# Designing an antibody against the CPSF30 YTH domain

The surface this binder covers combines a glutamine-bearing helix end, a glycine-rich loop carrying a tyrosine, a neighbouring polar loop and a small hydrophobic patch on a strand. It belongs to the YTH domain of the Arabidopsis thaliana 30-kDa cleavage and polyadenylation specificity factor (CPSF30). All structures and outcomes here are computed predictions, not measurements.

Target sequence: NRYFVVKSNNRENFELSVQQGVWATQRSNEAKLNEAFDSVENVILIFSVNRTRHFQGCAKMTSRIGGYIGGGNWKHEHGTAQYGRNFSVKWLKLCELSFHKTRNLRNPYNENLPVKISRDCQELEPSVGEQLASLL

Starting antibody Fv: VH: QVQLVQSGAEVKKPGASVKVSCKASGYTFTDYYINWMRQAPGQGLEWMGWINTNFAIPTYADKFQGRVTFTLDTSISTAYMELSRLRSDDTAVYYCARNRYGRFYLDYWGQGTLVTVSS VL: DVVMTQSPLSLPVTLGQPASISCRSSQSLVNNNGNNFLHWYLQKPGQSPQLLIYLASKRFSGVPDRFSGSGSGTDFTLKISRVEAEDVGVYYCMQSISLPYTFGQGTKLEIK

Numbering runs sequentially along each chain, following no antibody scheme. Binder residues are marked heavy or light; all others are the target's.

## Round 1

Q: What do heavy Y101->F / heavy G102->A / light F37->L do to the starting design?

A: It ranks far worse, so the start is retained. Originally, heavy Y101 in CDR-H3 grazes the target, heavy G102 bonds backbone to backbone with G70, and light F37 in CDR-L1 rests against that same glycine. The edited antibody cannot be placed reliably, and no single edit can be blamed.

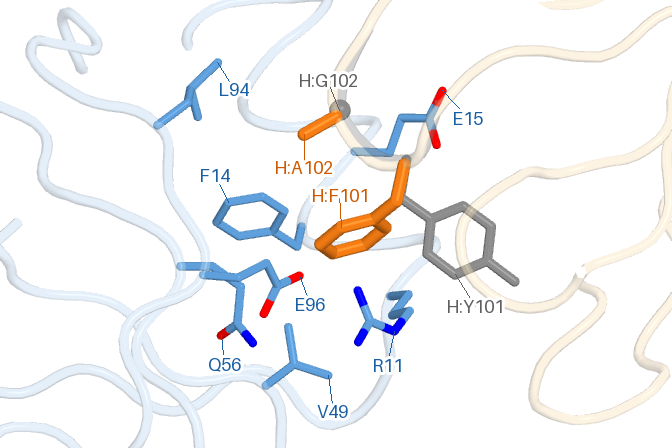
Heavy Y101->F / heavy G102->A, with the old binder overlaid on the new pose, showing old side chains in gray, new in orange and target residues including F14, E15 and L94 in blue. Dashes in these pictures mark polar contacts in a single prediction; the description keeps to bonds found in a majority of the models.

## Round 2

Q: How about heavy Y33->Q / heavy G102->A / light N35->K?

A: The design ranks about the same and is not kept. Its pose differs, however. Heavy position 33 loses its hydrogen bonds to the Q19–G21 backbone, light position 35 leaves Y68, and heavy A102 bonds to E15 instead of G70 while leaning on V18 and L94. Similar rankings can hide different interfaces.

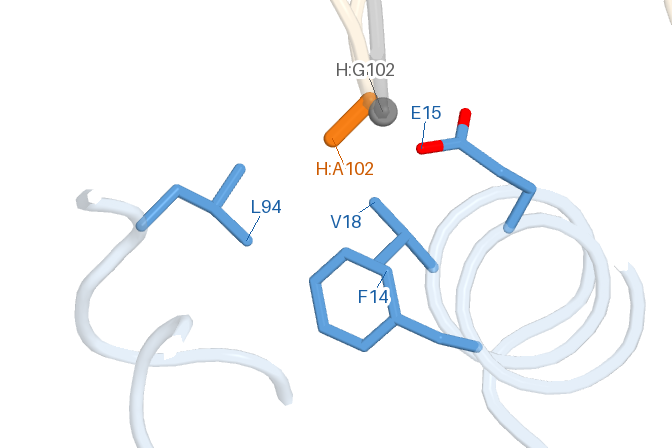
Heavy G102->A near target E15, V18 and L94, with the old binder overlaid on the new pose.

## Round 3

Q: What follows from light N35->I / light K58->F / light I97->S, one in each light CDR?

A: The result is slightly superior by the score, and all three carry forward. Light I35 and F58 still lie against Y68, though the lysine's hydrogen bond is gone, and light S97 keeps a backbone bond to N73. Nonpolar side chains may suit the tyrosine ring, but the edits' effects are not separated.

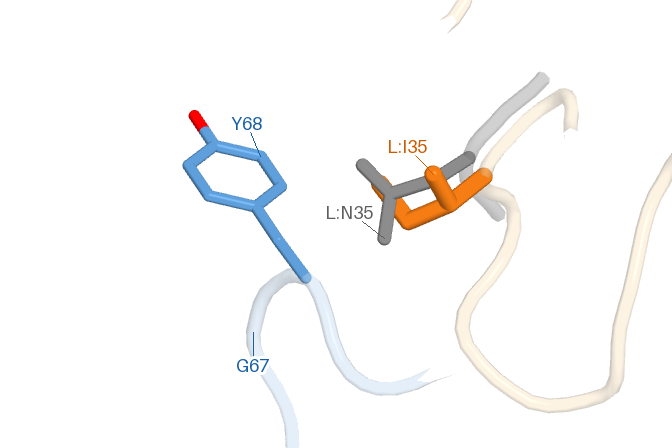
Light N35->I beside target G67 and Y68.

## Round 4

Q: What does heavy G102->A do alone?

A: It is predicted to bind far worse than the best design so far and is dropped. Where glycine bonds to G70, alanine leaves the whole placement uncertain. In this sequence, the added methyl group may disturb the fit of CDR-H3.

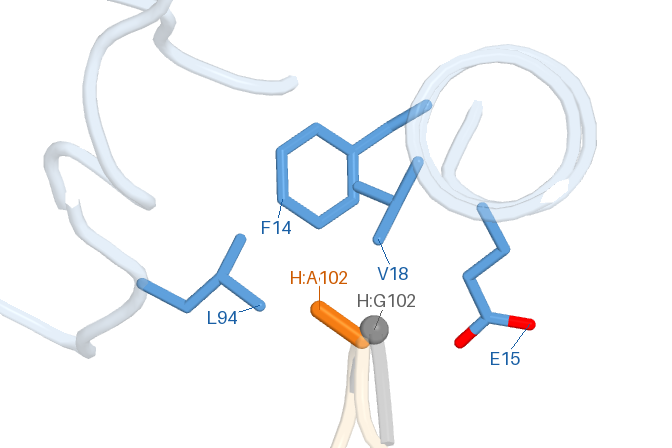
Heavy G102->A near target F14, V18 and L94, with the old binder overlaid on the new pose.

## Round 5

Q: And light N33->L, in CDR-L1?

A: This is expected to be a far weaker binder, so asparagine stays. It nestles against G66, R85 and N86 and hydrogen-bonds to the backbone of G67, I69 and N86. Leucine is similar in size but lacks the amide, which probably explains why no dependable pose emerges.

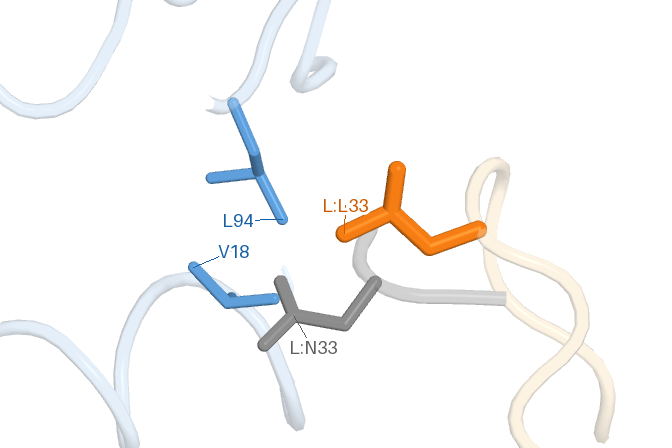
Light N33->L near target V18 and L94, with the old binder overlaid on the new pose.

## Round 6

Q: Where do heavy I57->L / heavy G102->A / light I35->N lead?

A: The design ranks better and becomes the best design so far. Heavy A102 now makes backbone bonds to both Q20 and G70 and tucks against I69 and S88. The restored light N35 adds a bond to the G67 backbone, while heavy L57, like isoleucine, only brushes V18. Given round 4, the alanine's effect appears to depend on its companions.

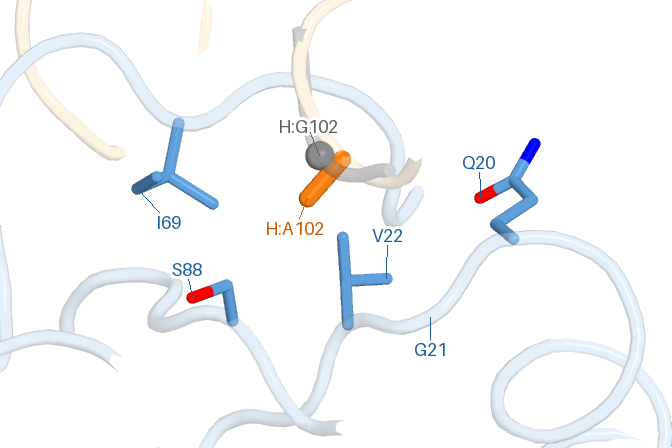
Heavy G102->A among target Q20, V22, I69 and S88.

## Round 7

Q: What happens with heavy Y33->I / heavy Y101->F / heavy Y105->W?

A: The antibody is predicted to bind better, and all three are kept. Heavy I33 in CDR-H1 gives up bonds to the Q19 and G21 backbone, but heavy W50 gains one to Q19. The ring at heavy 101 moves from K90 onto Q20 and G21, and heavy W105 just reaches Y68. Together, the edits may improve the fit around the helix end.

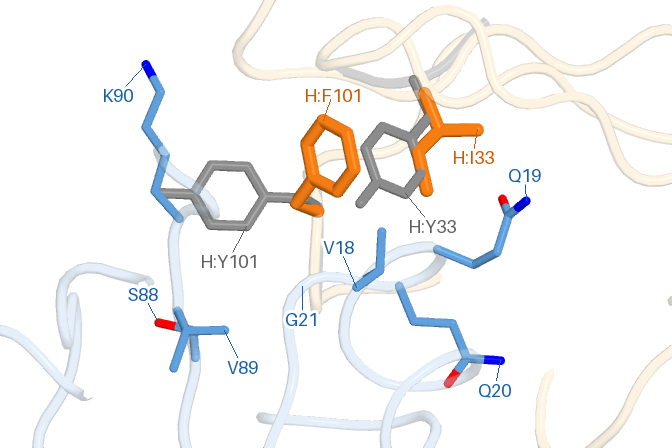
Heavy Y101->F / heavy Y33->I around target Q19, Q20, G21 and K90.

## Round 8

Q: How does light N33->W fare?

A: It is far inferior by the score and is discarded. Tryptophan lies against Y83, G84 and R85, but the asparagine's bonds to the backbone of G66, G67, I69 and N86 vanish, as does light N31's bond to I69. As with leucine, nonpolar contact seems unable to replace the amide.

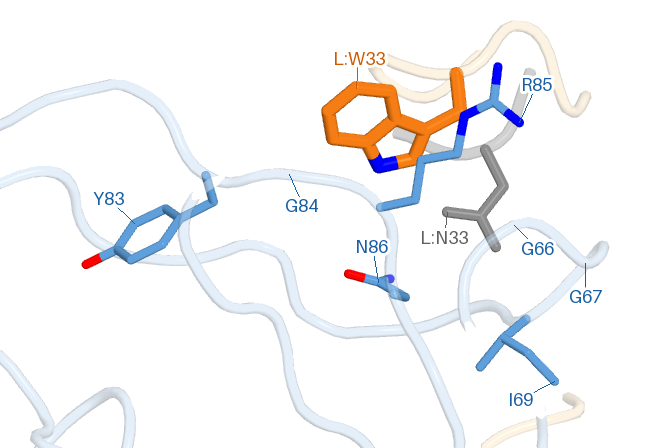
Light N33->W with target G66, I69, Y83, R85 and N86.

## Round 9

Q: What comes of heavy N54->K / heavy L57->I / heavy F101->Y?

A: Predicted binding is about the same, and none is adopted. Heavy K54 loses the bond to the W91 backbone, heavy I57 loses a backbone bond to Q19, and heavy Y101 still covers Q20. Heavy F55 gains contact with V18, which may offset the losses.

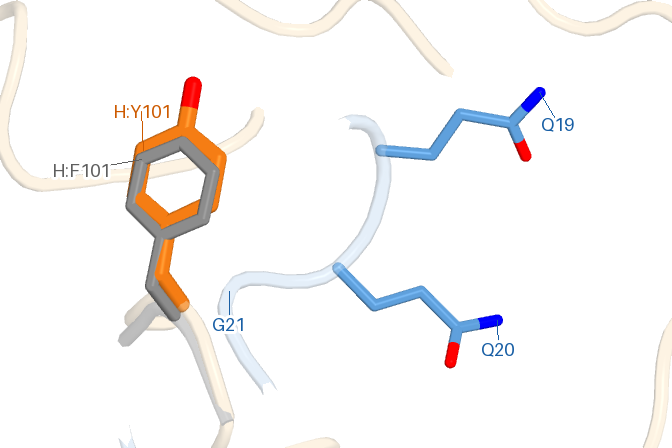
Heavy F101->Y beside target Q19, Q20 and G21.

## Round 10

Q: What about heavy N52->S / heavy F55->Y / light N35->L?

A: The design ranks far worse and is set aside. Beforehand, heavy N52 bonds to the V18 and Q19 backbone, heavy F55 sits on W91 and L94, and light N35 bonds to the G67 backbone. Afterwards, the pose is unreliable. Removing amides or bringing a hydroxyl to the hydrophobic patch could each be responsible.

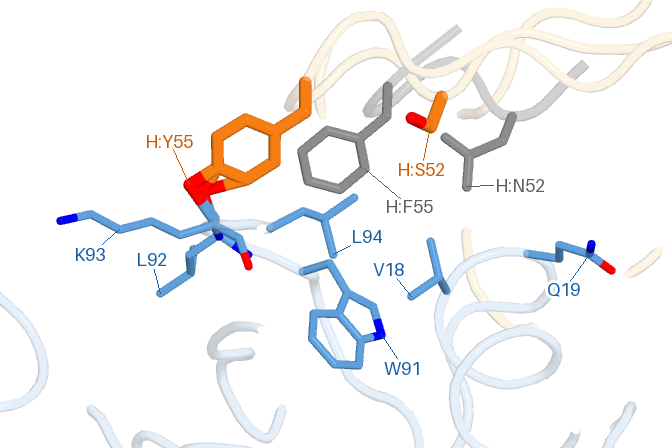
Heavy F55->Y / heavy N52->S near target V18, Q19, W91 and L94.

## Round 11

Q: What does one extra methylene do, in heavy N54->Q?

A: This is expected to be a slightly stronger binder, and the edit stays. The bond to the W91 backbone fades to a faint touch, while neighbouring heavy F55 gains contact with V18. CDR-H2 may settle a little better on the hydrophobic patch.

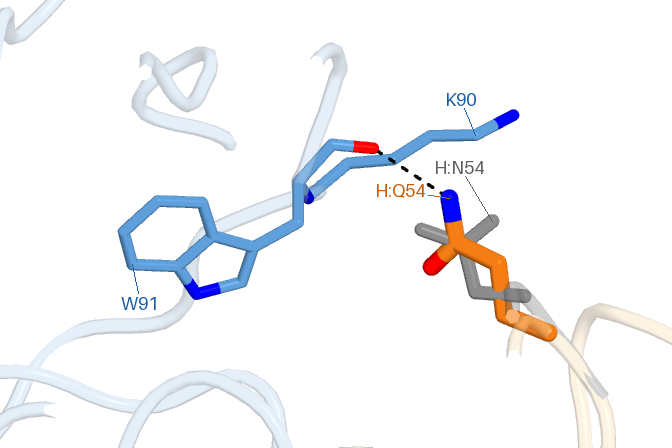
Heavy N54->Q beside target K90 and W91.

## Round 12

Q: How do heavy P58->E / heavy A102->T / light N32->W turn out?

A: The variant is predicted to bind far worse and is dropped. Heavy E58 gains a backbone bond to Q19, and heavy T102 keeps alanine's contacts while adding G21 and V22. But light W32 loses the bond to the G84 backbone, and light N33 no longer nestles against R85 and N86. Those losses may outweigh the gains, though no edit is isolated.

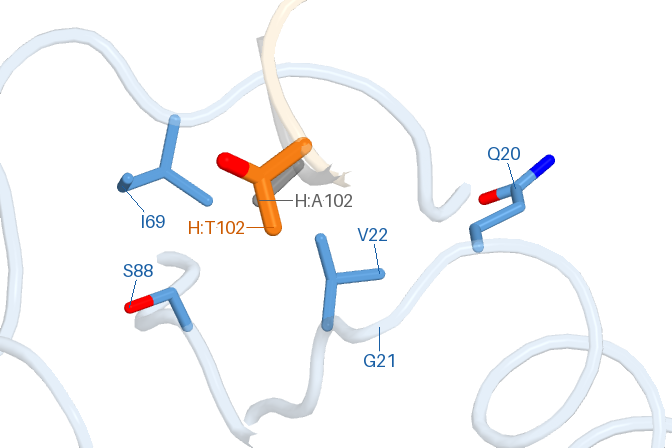
Heavy A102->T among target G21, V22, I69 and S88.

## Round 13

Q: And heavy W50->A / heavy F55->L / heavy A102->I?

A: These are far inferior by the score, and none carries forward. Heavy A50 loses tryptophan's hold on Q19 and Q20, heavy L55 only skims the hydrophobic patch, and heavy I102 reaches V22 but loses the backbone bond to Q20. Shrinking the aromatics and crowding CDR-H3 are both plausible causes.

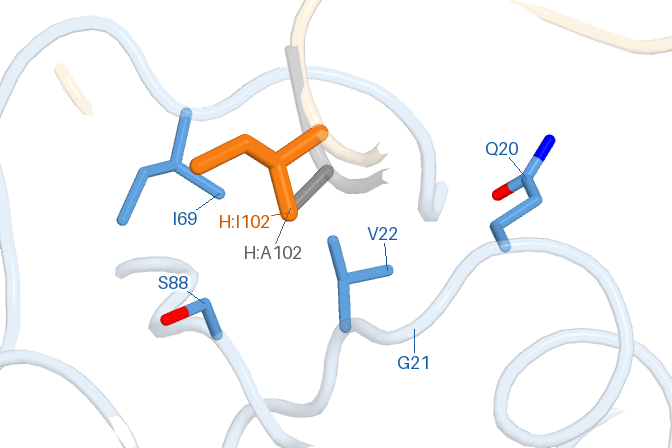
Heavy A102->I among target Q20, V22, I69 and S88.

## Round 14

Q: What is the effect of light L55->W, in CDR-L2?

A: It ranks worse, so leucine remains. Either side chain meets Y68, but contacts disappear elsewhere: heavy T59 with Q19, heavy A102 with I69, and light N33's bond to G66. The larger ring may nudge the whole interface out of position.

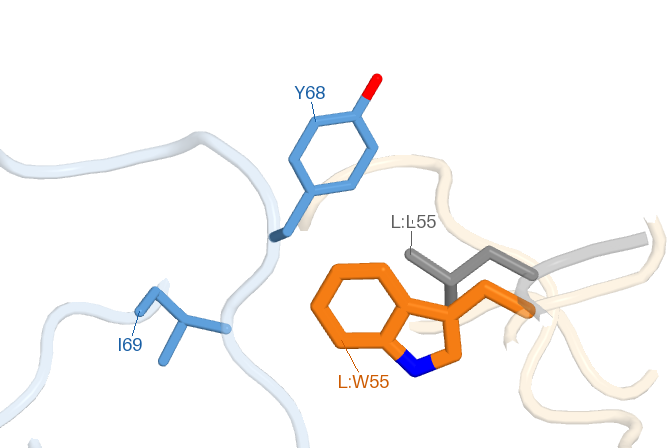
Light L55->W beside target Y68 and I69.

## Round 15

Q: What if light F58->K restores the starting residue?

A: The two designs are about level by the score, and phenylalanine stays. Lysine also lies along Y68 and regains its hydrogen bond there, while heavy L57 and T59 lose theirs to Q19. This position seems to accept either a ring or a long charged side chain.

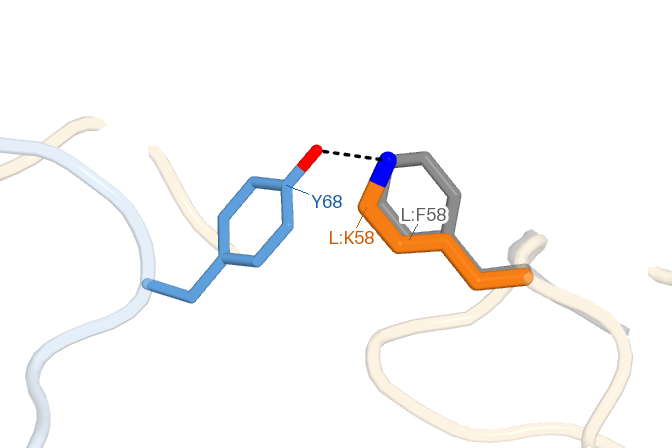
Light F58->K beside target Y68.

## Round 16

Q: How does heavy L57->I, in CDR-H2, do alone?

A: The ranking is essentially unchanged, and leucine is retained. Isoleucine only grazes V18 and Q19, and the bonds to Q19 from heavy positions 50, 57 and 59 go, although heavy W50 now leans on it. Those bonds may therefore contribute little.

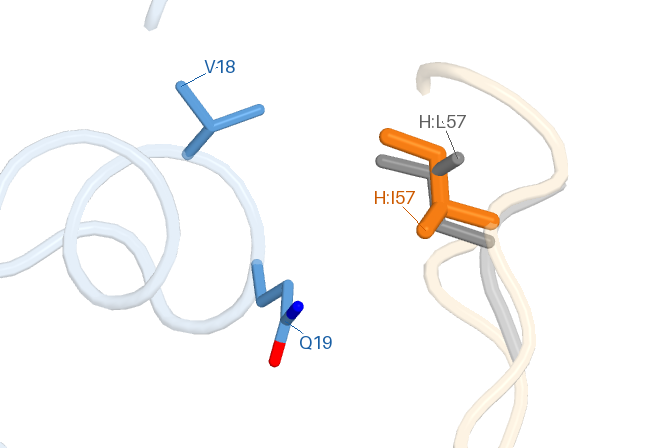
Heavy L57->I beside target V18 and Q19.

## Round 17

Q: What about heavy L57->Y?

A: It is expected to be a weaker binder and is not kept. Tyrosine presses against V18 and Q19 in place of leucine's backbone bond, and heavy W50 loses its bond to Q19. Isoleucine sheds those bonds without penalty, so the contacts do not explain this decline.

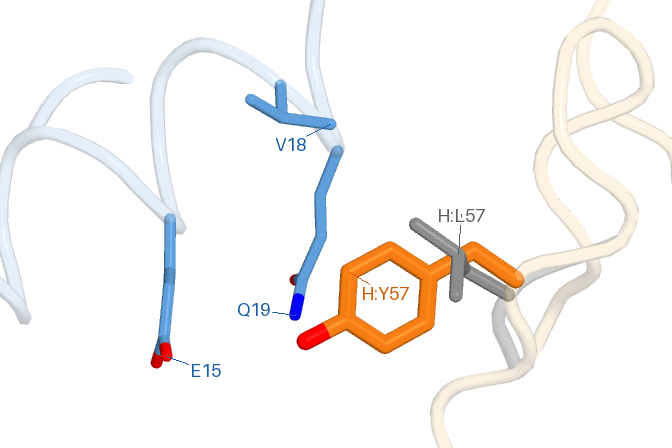
Heavy L57->Y near target E15, V18 and Q19.

## What this target wants from a binder

The overall best is the round 11 design, which ranks far better than the start and has a confidently predicted interface. It carries heavy Y33->I / N54->Q / I57->L / Y101->F / G102->A / Y105->W and light K58->F / I97->S.

Final sequence: VH: QVQLVQSGAEVKKPGASVKVSCKASGYTFTDYIINWMRQAPGQGLEWMGWINTQFALPTYADKFQGRVTFTLDTSISTAYMELSRLRSDDTAVYYCARNRFARFWLDYWGQGTLVTVSS VL: DVVMTQSPLSLPVTLGQPASISCRSSQSLVNNNGNNFLHWYLQKPGQSPQLLIYLASFRFSGVPDRFSGSGSGTDFTLKISRVEAEDVGVYYCMQSSSLPYTFGQGTKLEIK

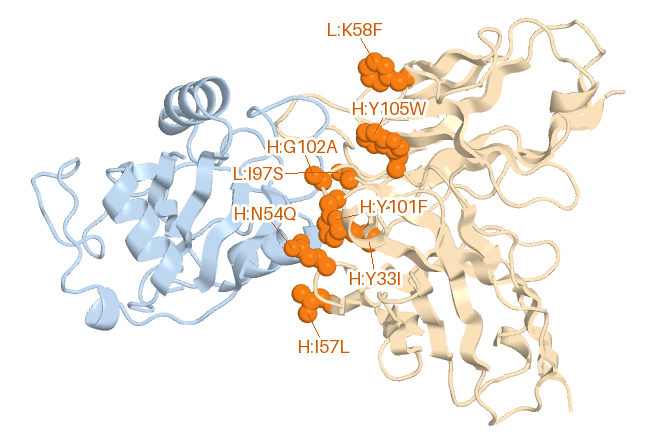
The final complex, with the target pale blue, the binder pale orange and side chains that differ from the start as orange spheres.

The predictions favor small amides facing the exposed backbone of the target's loops. Light N33 is the clearest case, with light N31, N32 and N35 bonding alongside it and heavy N52 doing likewise at the helix end.

They also favor aromatics, on the evidence of contacts and combined edits: heavy F55 on V18, W91 and L94, and heavy W50, F101 and F104 around Q20. Heavy 102 appears to need a small residue. Alanine bridges Q20 and G70 through its backbone, but only in a suitable sequence context.

Heavy 57 accepts leucine or isoleucine, and light 58 phenylalanine or lysine. The predictions argue against hydrophobic replacements for light N33 and against bulky rings at light 55 or heavy 57.